The target is a bacterial protein containing a cupin type-2 domain. Its binding site combines a largely hydrophobic N-terminal helix with a surface made mostly of loops, where prolines and aromatic rings lie near acidic side chains.

Target sequence: MLKKMILAGLAGTVALMTLGTAGSYADSRPDQTVYHSHKEGGSPCEGLEGCTFVQLKGDPRTGASEAMFTLKAGTPFPPHWHTSPEHVVGVSGVMLWHVKGRKTYRVGAGDYLYYPSKAVHWGKCAPGADCVYYVYDSKPYDFHPAERK

The starting design is a three-helix minibinder of 94 residues: SEEREKEEREGVELIREGIEMFKRKLEKAIKAGDDDKVITAMMKFGQFRLHIKGVAAKHFSPKHEREVLRLLEEGKEELKRLREEYKARKAAAQ

A model of the two together, with the target as the first chain:
């Protein structure tokens, strides 16, 4: 019981909560209007310095979700994959977004990037300006480290 | 109960060992000079901390919850210091 719950955290069998939860997520139901102003700021992405996010709609622990991410200029993210495919829309700045087996894509304002379930990806916010981008995950969020090679 | 108190103390020690494990993963990544693994170790430790905070709030007595929170914060600061030292050494090495 108590030991098993602790060991689950060590083994990484617990859903990744890098999006930062503040207790119950009360406003994620499909039948409600949701509004977030960019002026509201965001929560830190746990363990990724230079990253913040705003949870928009859905609950990433249990289902589909939408989030807005901000990365400080030059902030990298390491190679990883998700069970969910991801739909990405650039809002500002330029993300340098690599998908393993494909290429590095420049994702700026108005650009769209999709990659399927288990696609390994990594990248960074290009130097010079902070990056903002929207992400839609159709399945619960998880995080699986991977190698570049 | 006496059995519950023992279970919680053992849980605290297991958490301490877990924090040490993440420290060792970070140190290994630093020794290898592998920036991806350094960031990954910090992110996975963050996930561990959030998970354990939830477990402690729900399943530990207030006494042991406070001790767990202290351990997690000390570990967070220690791993941040190791990462900052690594970044400084890399900057100095040019």
């Amino acid at each position: 019981m108590l030991k098993k719950m602790i060991l689950a955290g060590l083994a990484g069998t617990v859903a990744l909560m890098t999006l930062g939860t503040a207790g119950s997520y009360a406003d994620s139901r499909p039948d409600q209007t949701v509004y977030h102003s960019h002026k509201e700021g965001g929560s830190p992405c746990e363990g990724l310095e230079g990253c913040t996010f705003v949870q928009l709609k859905g609950d990433p622990r249990t289902g589909a979700s939408e989030a807005m991410f901000t990365l400080k200029a030059g902030t990298p993210f390491p190679p990883h994959w998700h069970t969910s495919p991801e739909h990405v829309v650039g809002v500002s700045g330029v993300m340098l977004w690599h998908v393993k087996g494909r290429k590095t894509y420049r994702v700026g304002a108005g650009d769209y990037l999709y990659y399927p379930s288990k696609a390994v990806h990594w990248g960074k916010c290009a130097p010079g300006a902070d990056c903002v981008y929207y992400v839609y995950d159709s399945k619960p969020y998880d995080f699986h480290p991977a190698e570049r090679k | 109960s006496e059995e519950r108190e023992k279970e919680e103390r053992e849980g605290v020690e297991l958490i301490r060992e877990g924090i040490e494990m993440f420290k060792r993963k970070l140190e290994k990544a630093i020794k290898a000079g592998d920036d991806d693994k350094v960031i990954t170790a910090m992110m996975k430790f963050g996930q561990f901390r959030l998970h354990i905070k939830g477990v402690a709030a729900k399943h530990f007595s207030p006494k042991h919850e406070r001790e767990v929170l202290r351990l997690l914060e000390e570990g967070k600061e220690e791993l941040k210091r190791l990462r900052e030292e690594y970044k400084a050494r890399k900057a100095a090495a040019q």

All structures and binding effects described here are predicted by computation, and none is measured in the laboratory. Each mutant carries one or two swaps in the binder and is compared with the running best, initially the starting design.

## Mutant 1

The swaps are M to F at position 43 and V to I at position 55, both in helix 2. M43 rests against target G47, L48, P78 and F143, while V55 touches target M5. The mutant is inferior by the score and is dropped. F43 gains target E46 and a backbone hydrogen bond to G47 but loses P78, and I55 adds target I6. The larger side chains may shift the fit, though neither can be blamed alone.

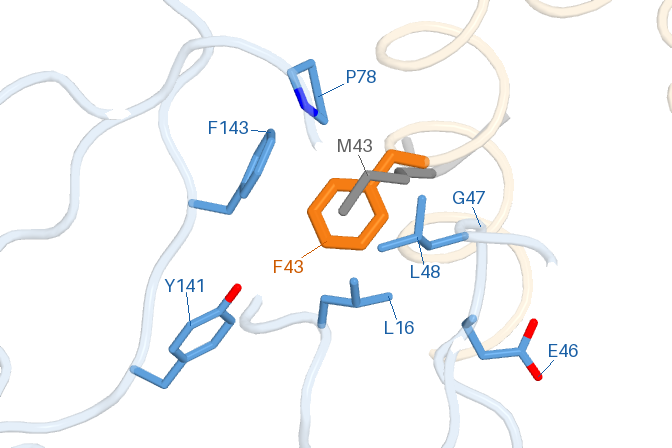
M to F at position 43, with the old side chain gray, the new one orange, and target residues including G47, P78 and F143 blue. Only one of the repeated predictions is pictured each time, with dashes for its possible hydrogen bonds; some don't hold up in repeat predictions, and the text doesn't count them.

## Mutant 2

A binder loop residue touching target L2 changes, F to Y at position 60. The score is about level, so the running best stands. Y60 still meets target L2, suggesting that either ring serves and the hydroxyl adds little.

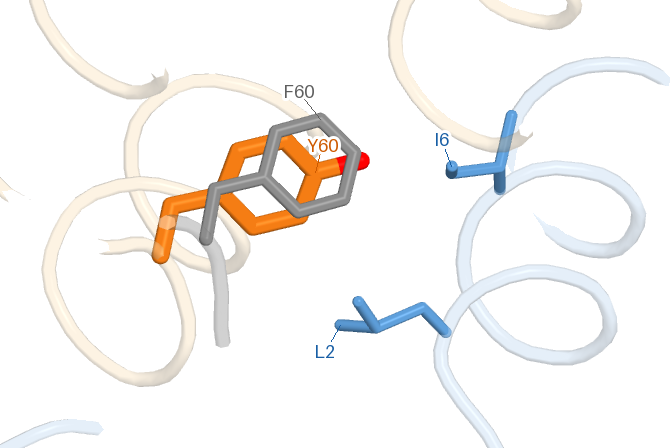
F to Y at position 60, beside target L2 and I6.

## Mutant 3

Helix 2 takes D to E at position 36 and I to W at position 39. D36 touches target P79 and forms a salt bridge with R148, while I39 lies against target P76 and P78. By the score, this mutant is far inferior. No reliable binding arrangement emerges, so crowding by the bulky tryptophan is only a possible cause.

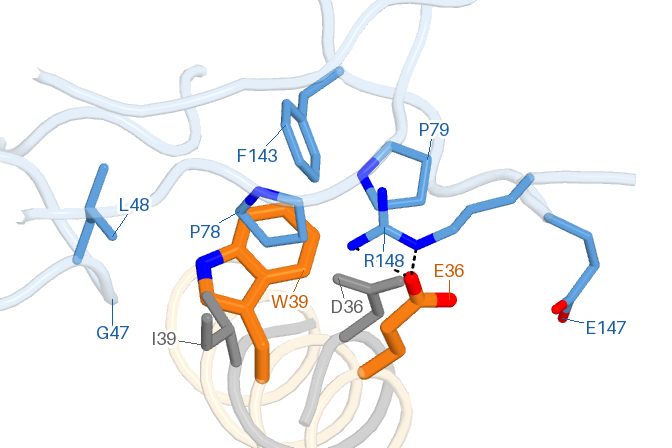
I to W at position 39 and D to E at position 36, with target P78, P79 and R148.

## Mutant 4

This mutant pairs I to W at position 15, in helix 1, with Q to V at position 47, in helix 2. The old residues touch target I6 and L16, respectively. It is inferior by the score, and its placement on the target is uncertain. Tryptophan may be too large, or valine, a poor helix former with no polar group, may be unsuitable.

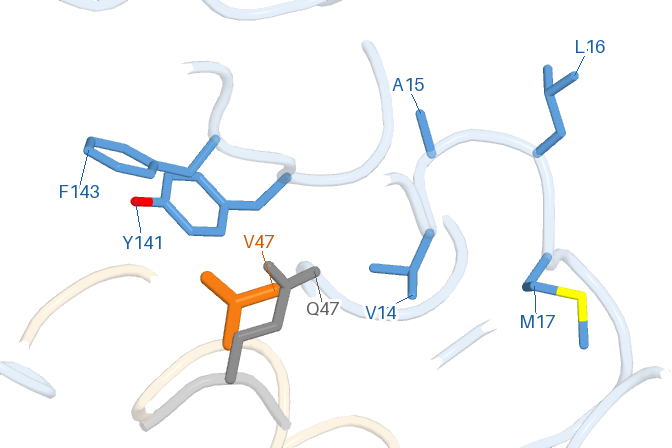
Q to V at position 47, with target L16, Y141 and F143.

## Mutant 5

In helix 3, the swap is R to L at position 83, where arginine forms a salt bridge with target E49. The score hardly moves, and arginine stays. L83 only grazes target E49, which suggests that this bridge is dispensable, perhaps because binder K87 pairs with the same glutamate.

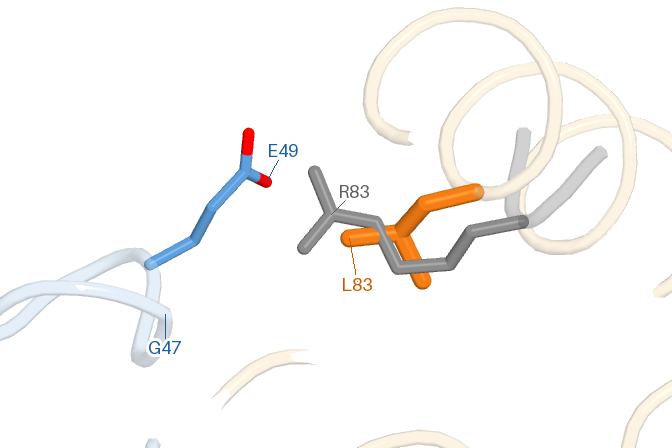
R to L at position 83, near target G47 and E49.

## Mutant 6

The swap G to L at position 18 changes a helix 1 residue that scarcely reaches target L10. The mutant is superior by the score and becomes the running best. L18 nestles against target L7 and L10, and binder F22 now meets that same L10. Leucine probably fills an empty space beside the target's hydrophobic helix, and it also favors a helical backbone more than glycine does.

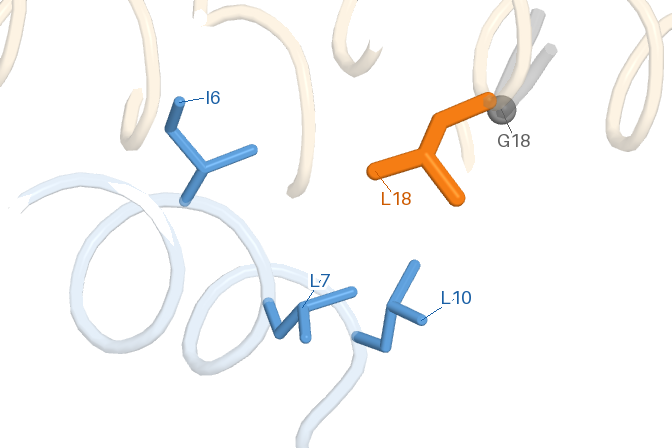
G to L at position 18, with target I6, L7 and L10.

## Mutant 7

Two neighbors in helix 2 change, M to F at position 43 and K to Y at position 44. M43 contacts target L16, G47, L48, P78 and F143, whereas K44 touches only target F143. Far superior by the score, this mutant becomes the running best, and both swaps carry forward.

F43 trades target L16 for H80, keeps its other partners and forms a hydrogen bond between its backbone and that of G47. Y44 lies against target P78, F143 and P145 and hydrogen bonds to the backbone of P79 and A146. Binder Q47 also gains hydrogen bonds to target Y141 and the E46 backbone, while binder K37 loses its salt bridge to target E147. Aromatic faces pack well on proline and other rings, which plausibly explains the gain, but the credit belongs to the pair.

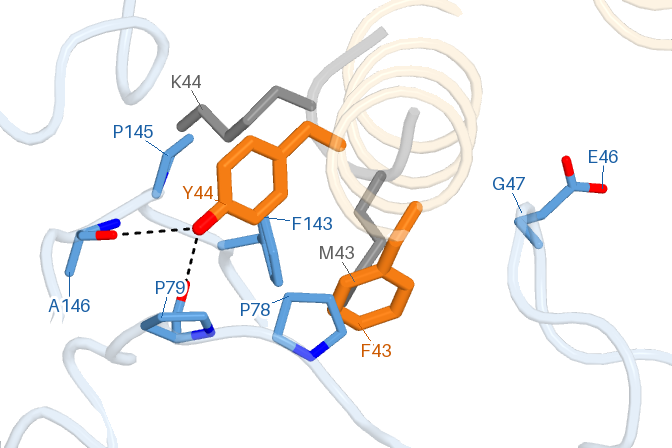
M to F at position 43 and K to Y at position 44, among target G47, P78, P79, F143, P145 and A146.

## Mutant 8

The swaps are E to R at position 10, in helix 1, and R to N at position 49, in helix 2. E10 brushes target K3, and R49 forms a salt bridge with target E46. The score is essentially unchanged, and neither swap is kept. Neither new residue holds a lasting contact, so this salt bridge also appears to contribute little.

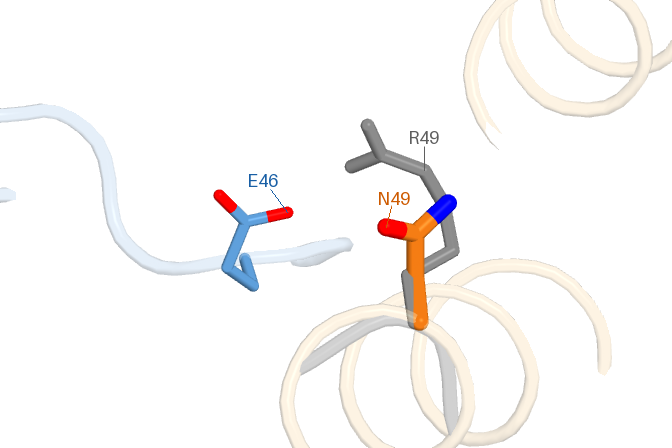
R to N at position 49, beside target E46.

## Mutant 9

Here the swap is I to F at position 39, whose isoleucine touches target P76. The result is inferior by the score. F39 reaches target L48, P76 and P78, but binder F43 loses target H80. The added ring may disturb its neighbor one helical turn away, so wider contact need not mean a better fit.

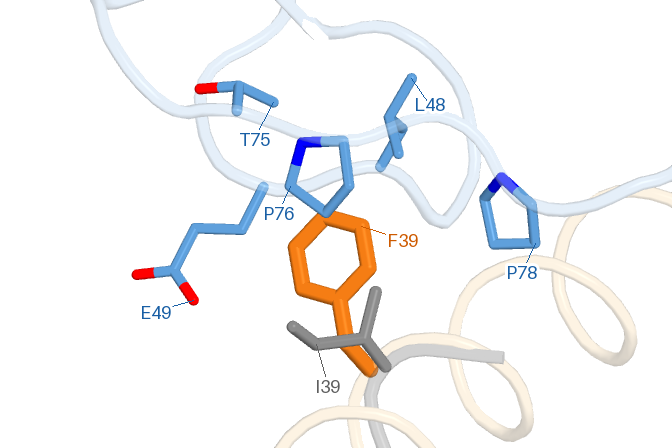
I to F at position 39, with target L48, P76 and P78.

## Mutant 10

Helix 1 takes L to Q at position 14, where leucine lies along target K3, I6 and L7. The mutant scores about the same, and leucine remains. Q14 keeps target K3 and I6 but loses L7. Its methylene groups may replace enough of the leucine's packing.

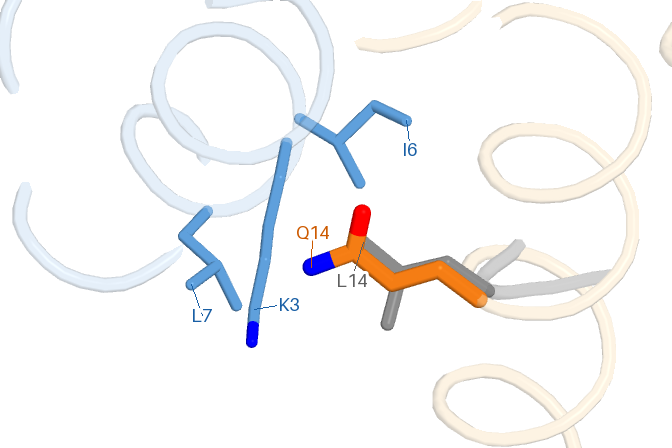
L to Q at position 14, beside target K3, I6 and L7.

## Mutant 11

The swap is Q to M at position 47. The glutamine touches target F143 and hydrogen bonds to Y141 and the backbone of E46. This mutant proves far inferior by the score. M47 rests against target E46 and F143, but both hydrogen bonds disappear. Since methionine is similar in size, the loss of the amide is the likely cause.

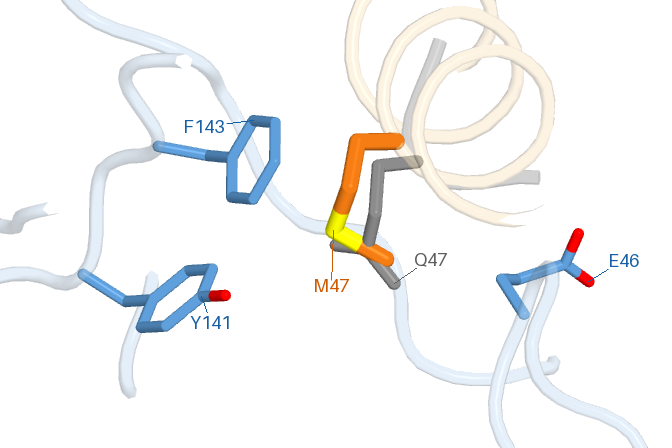
Q to M at position 47, with target E46, Y141 and F143.

## Mutant 12

This mutant combines E to L at position 8, in helix 1, with I to V at position 52, in helix 2. E8 grazes target L2, and I52 touches target I6. With the score about even, the running best stands. L8 remains marginal, and V52 loses steady contact. Binder F60 now reaches target I6, perhaps compensating.

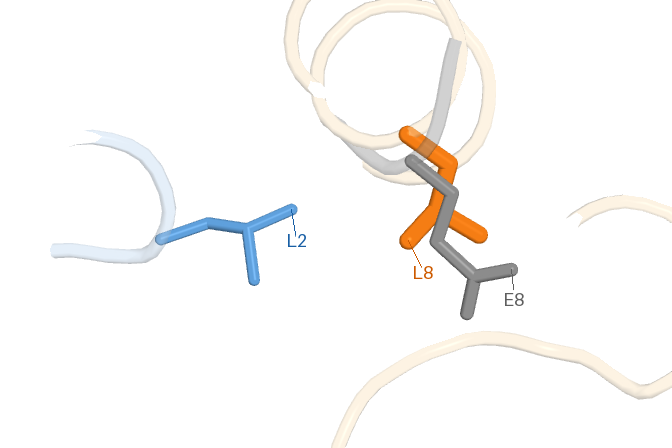
E to L at position 8, near target L2.

## Mutant 13

The swaps are L to I at position 14 and F to D at position 43. L14 contacts target K3, I6 and L7, while F43 sits among target G47, L48, P78, H80 and F143. The pair is far inferior by the score, and the binder cannot be placed with confidence. Putting a charge in a largely nonpolar pocket is the likeliest problem, although I14 may contribute.

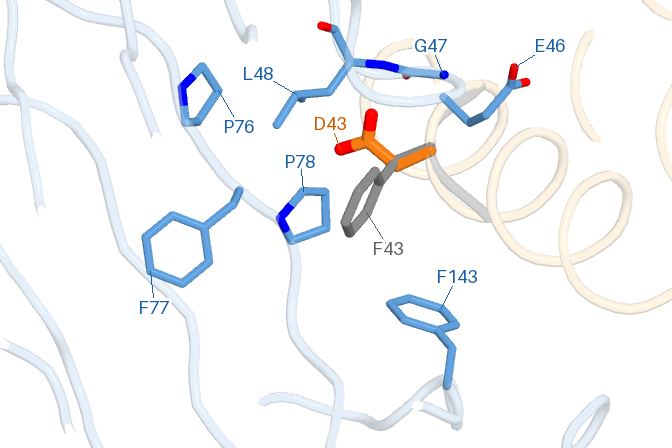
F to D at position 43, laid onto the earlier design's pose, with target G47, L48, P78 and F143.

## Mutant 14

Helix 2 takes Y to F at position 44 and H to Y at position 59. Y44 touches target P78, F143 and P145 and bonds to the backbone of P79 and A146, while H59 touches target M5. By the score, the mutant is far inferior. Both new rings keep the old packing partners, but F44 makes neither hydrogen bond. This points to the missing hydroxyl without excluding an effect of Y59.

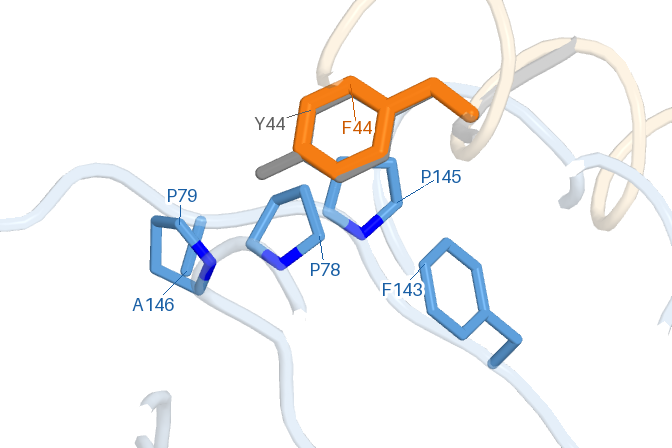
Y to F at position 44, with target P79, F143 and A146.

## Mutant 15

Here Y to F at position 44 accompanies R to K at position 83. Y44 has the ring contacts and hydrogen bonds just described, and R83 pairs with target E49. This mutant, too, is far inferior by the score. K83 preserves the salt bridge, whereas F44 loses the hydrogen bonds and its contact with target P78. Two large setbacks with different companion swaps strengthen the inference that the hydroxyl matters.

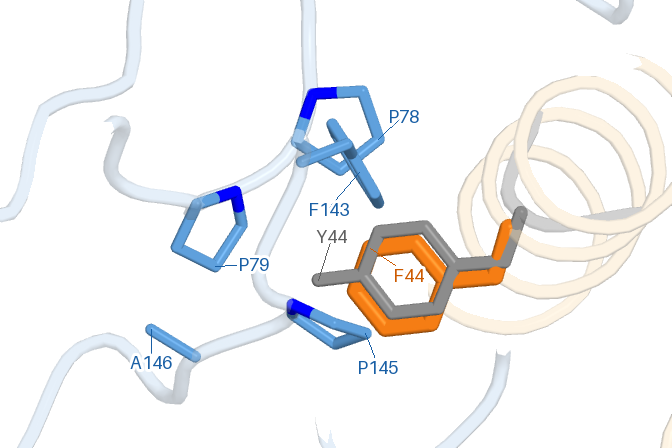
Y to F at position 44, beside target P78, P79, P145 and A146.

## Mutant 16

The swaps, both in helix 2, are F to Y at position 43 and K to F at position 53. F43 occupies the pocket around target L48, P78 and F143, and K53 hardly reaches target E46. The score stays about level, so neither is adopted. Y43 keeps every partner except target H80, and F53 remains peripheral. The pocket seems able to accept either ring.

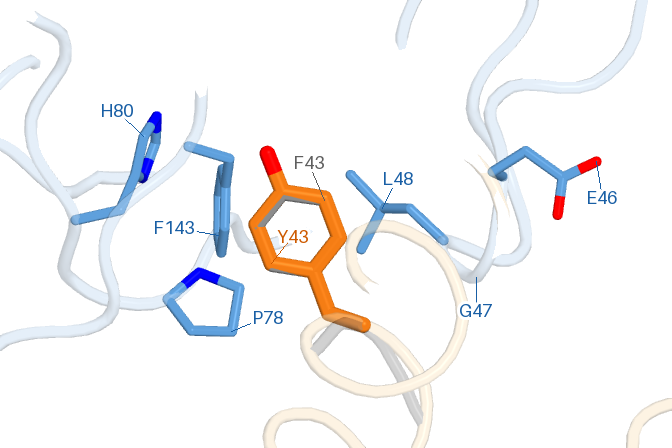
F to Y at position 43, among target L48, P78, H80 and F143.

## Mutant 17

Now F to Y at position 43, in the same pocket, is paired with L to F at position 14, where leucine touches target K3, I6 and L7. The combination is far inferior by the score. F14 keeps those partners, but Y43 loses target L48, P78 and H80. Binder L18 also loses target L7, and binder T40 and Y44 lose target P78. Because Y43 is tolerated in mutant 16, the bulkier F14, alone or together with it, probably shifts the binder across both patches.

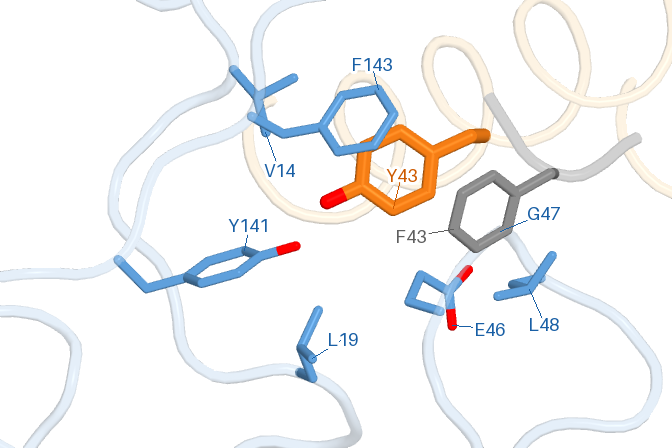
F to Y at position 43, with target G47, L48, Y141 and F143.

## Mutant 18

In helix 1, the swap is G to L at position 11, where glycine only skims target I6. The mutant is comparable by the score and is not kept. L11 reaches target L2, K3 and I6, but binder E7 and F60 lose their hold on target L2. The gains and losses may cancel.

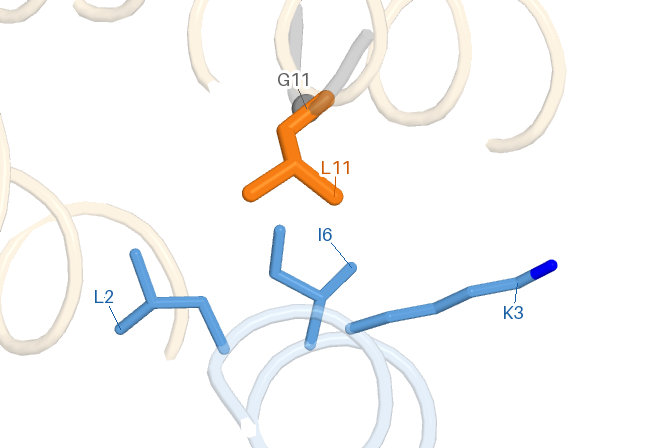
G to L at position 11, beside target L2, K3 and I6.

## The resulting design

The overall best is mutant 7, which is far superior to the start by the score and has a confidently predicted interface. It carries G to L at position 18, M to F at position 43 and K to Y at position 44.

Final sequence: SEEREKEEREGVELIRELIEMFKRKLEKAIKAGDDDKVITAMFYFGQFRLHIKGVAAKHFSPKHEREVLRLLEEGKEELKRLREEYKARKAAAQ

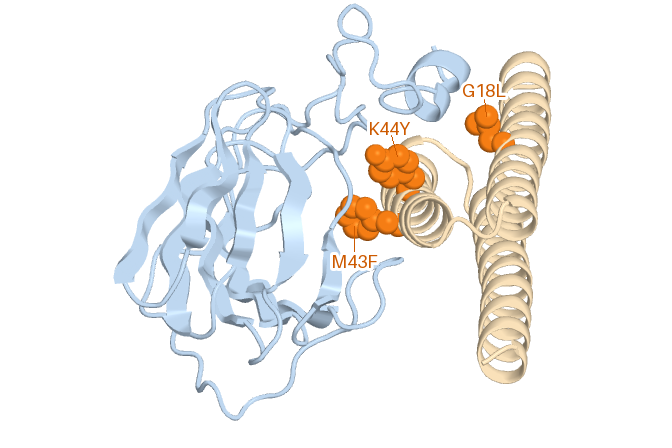
The whole final complex, with the target pale blue, the binder pale orange and the side chains that differ from the start as orange spheres.

The predictions favor an interface centered on binder positions 43, 44 and 47. Position 43 suits an aromatic ring against target L48, P78 and F143, in combination with tyrosine at 44, which offers a ring to the target's prolines and a hydroxyl to its backbone. Position 47 favors glutamine, hydrogen bonded to target E46 and Y141. On the other patch, leucine at binder position 18 covers target L7 and L10.

The salt bridges from binder positions 49 and 83 appear individually dispensable. For predicted binding, the changes to avoid are large rings at 39 and loss of the hydrogen bonding groups at 44 or 47, along with, on the less certain evidence of paired swaps, aspartate at 43 and extra bulk at 14.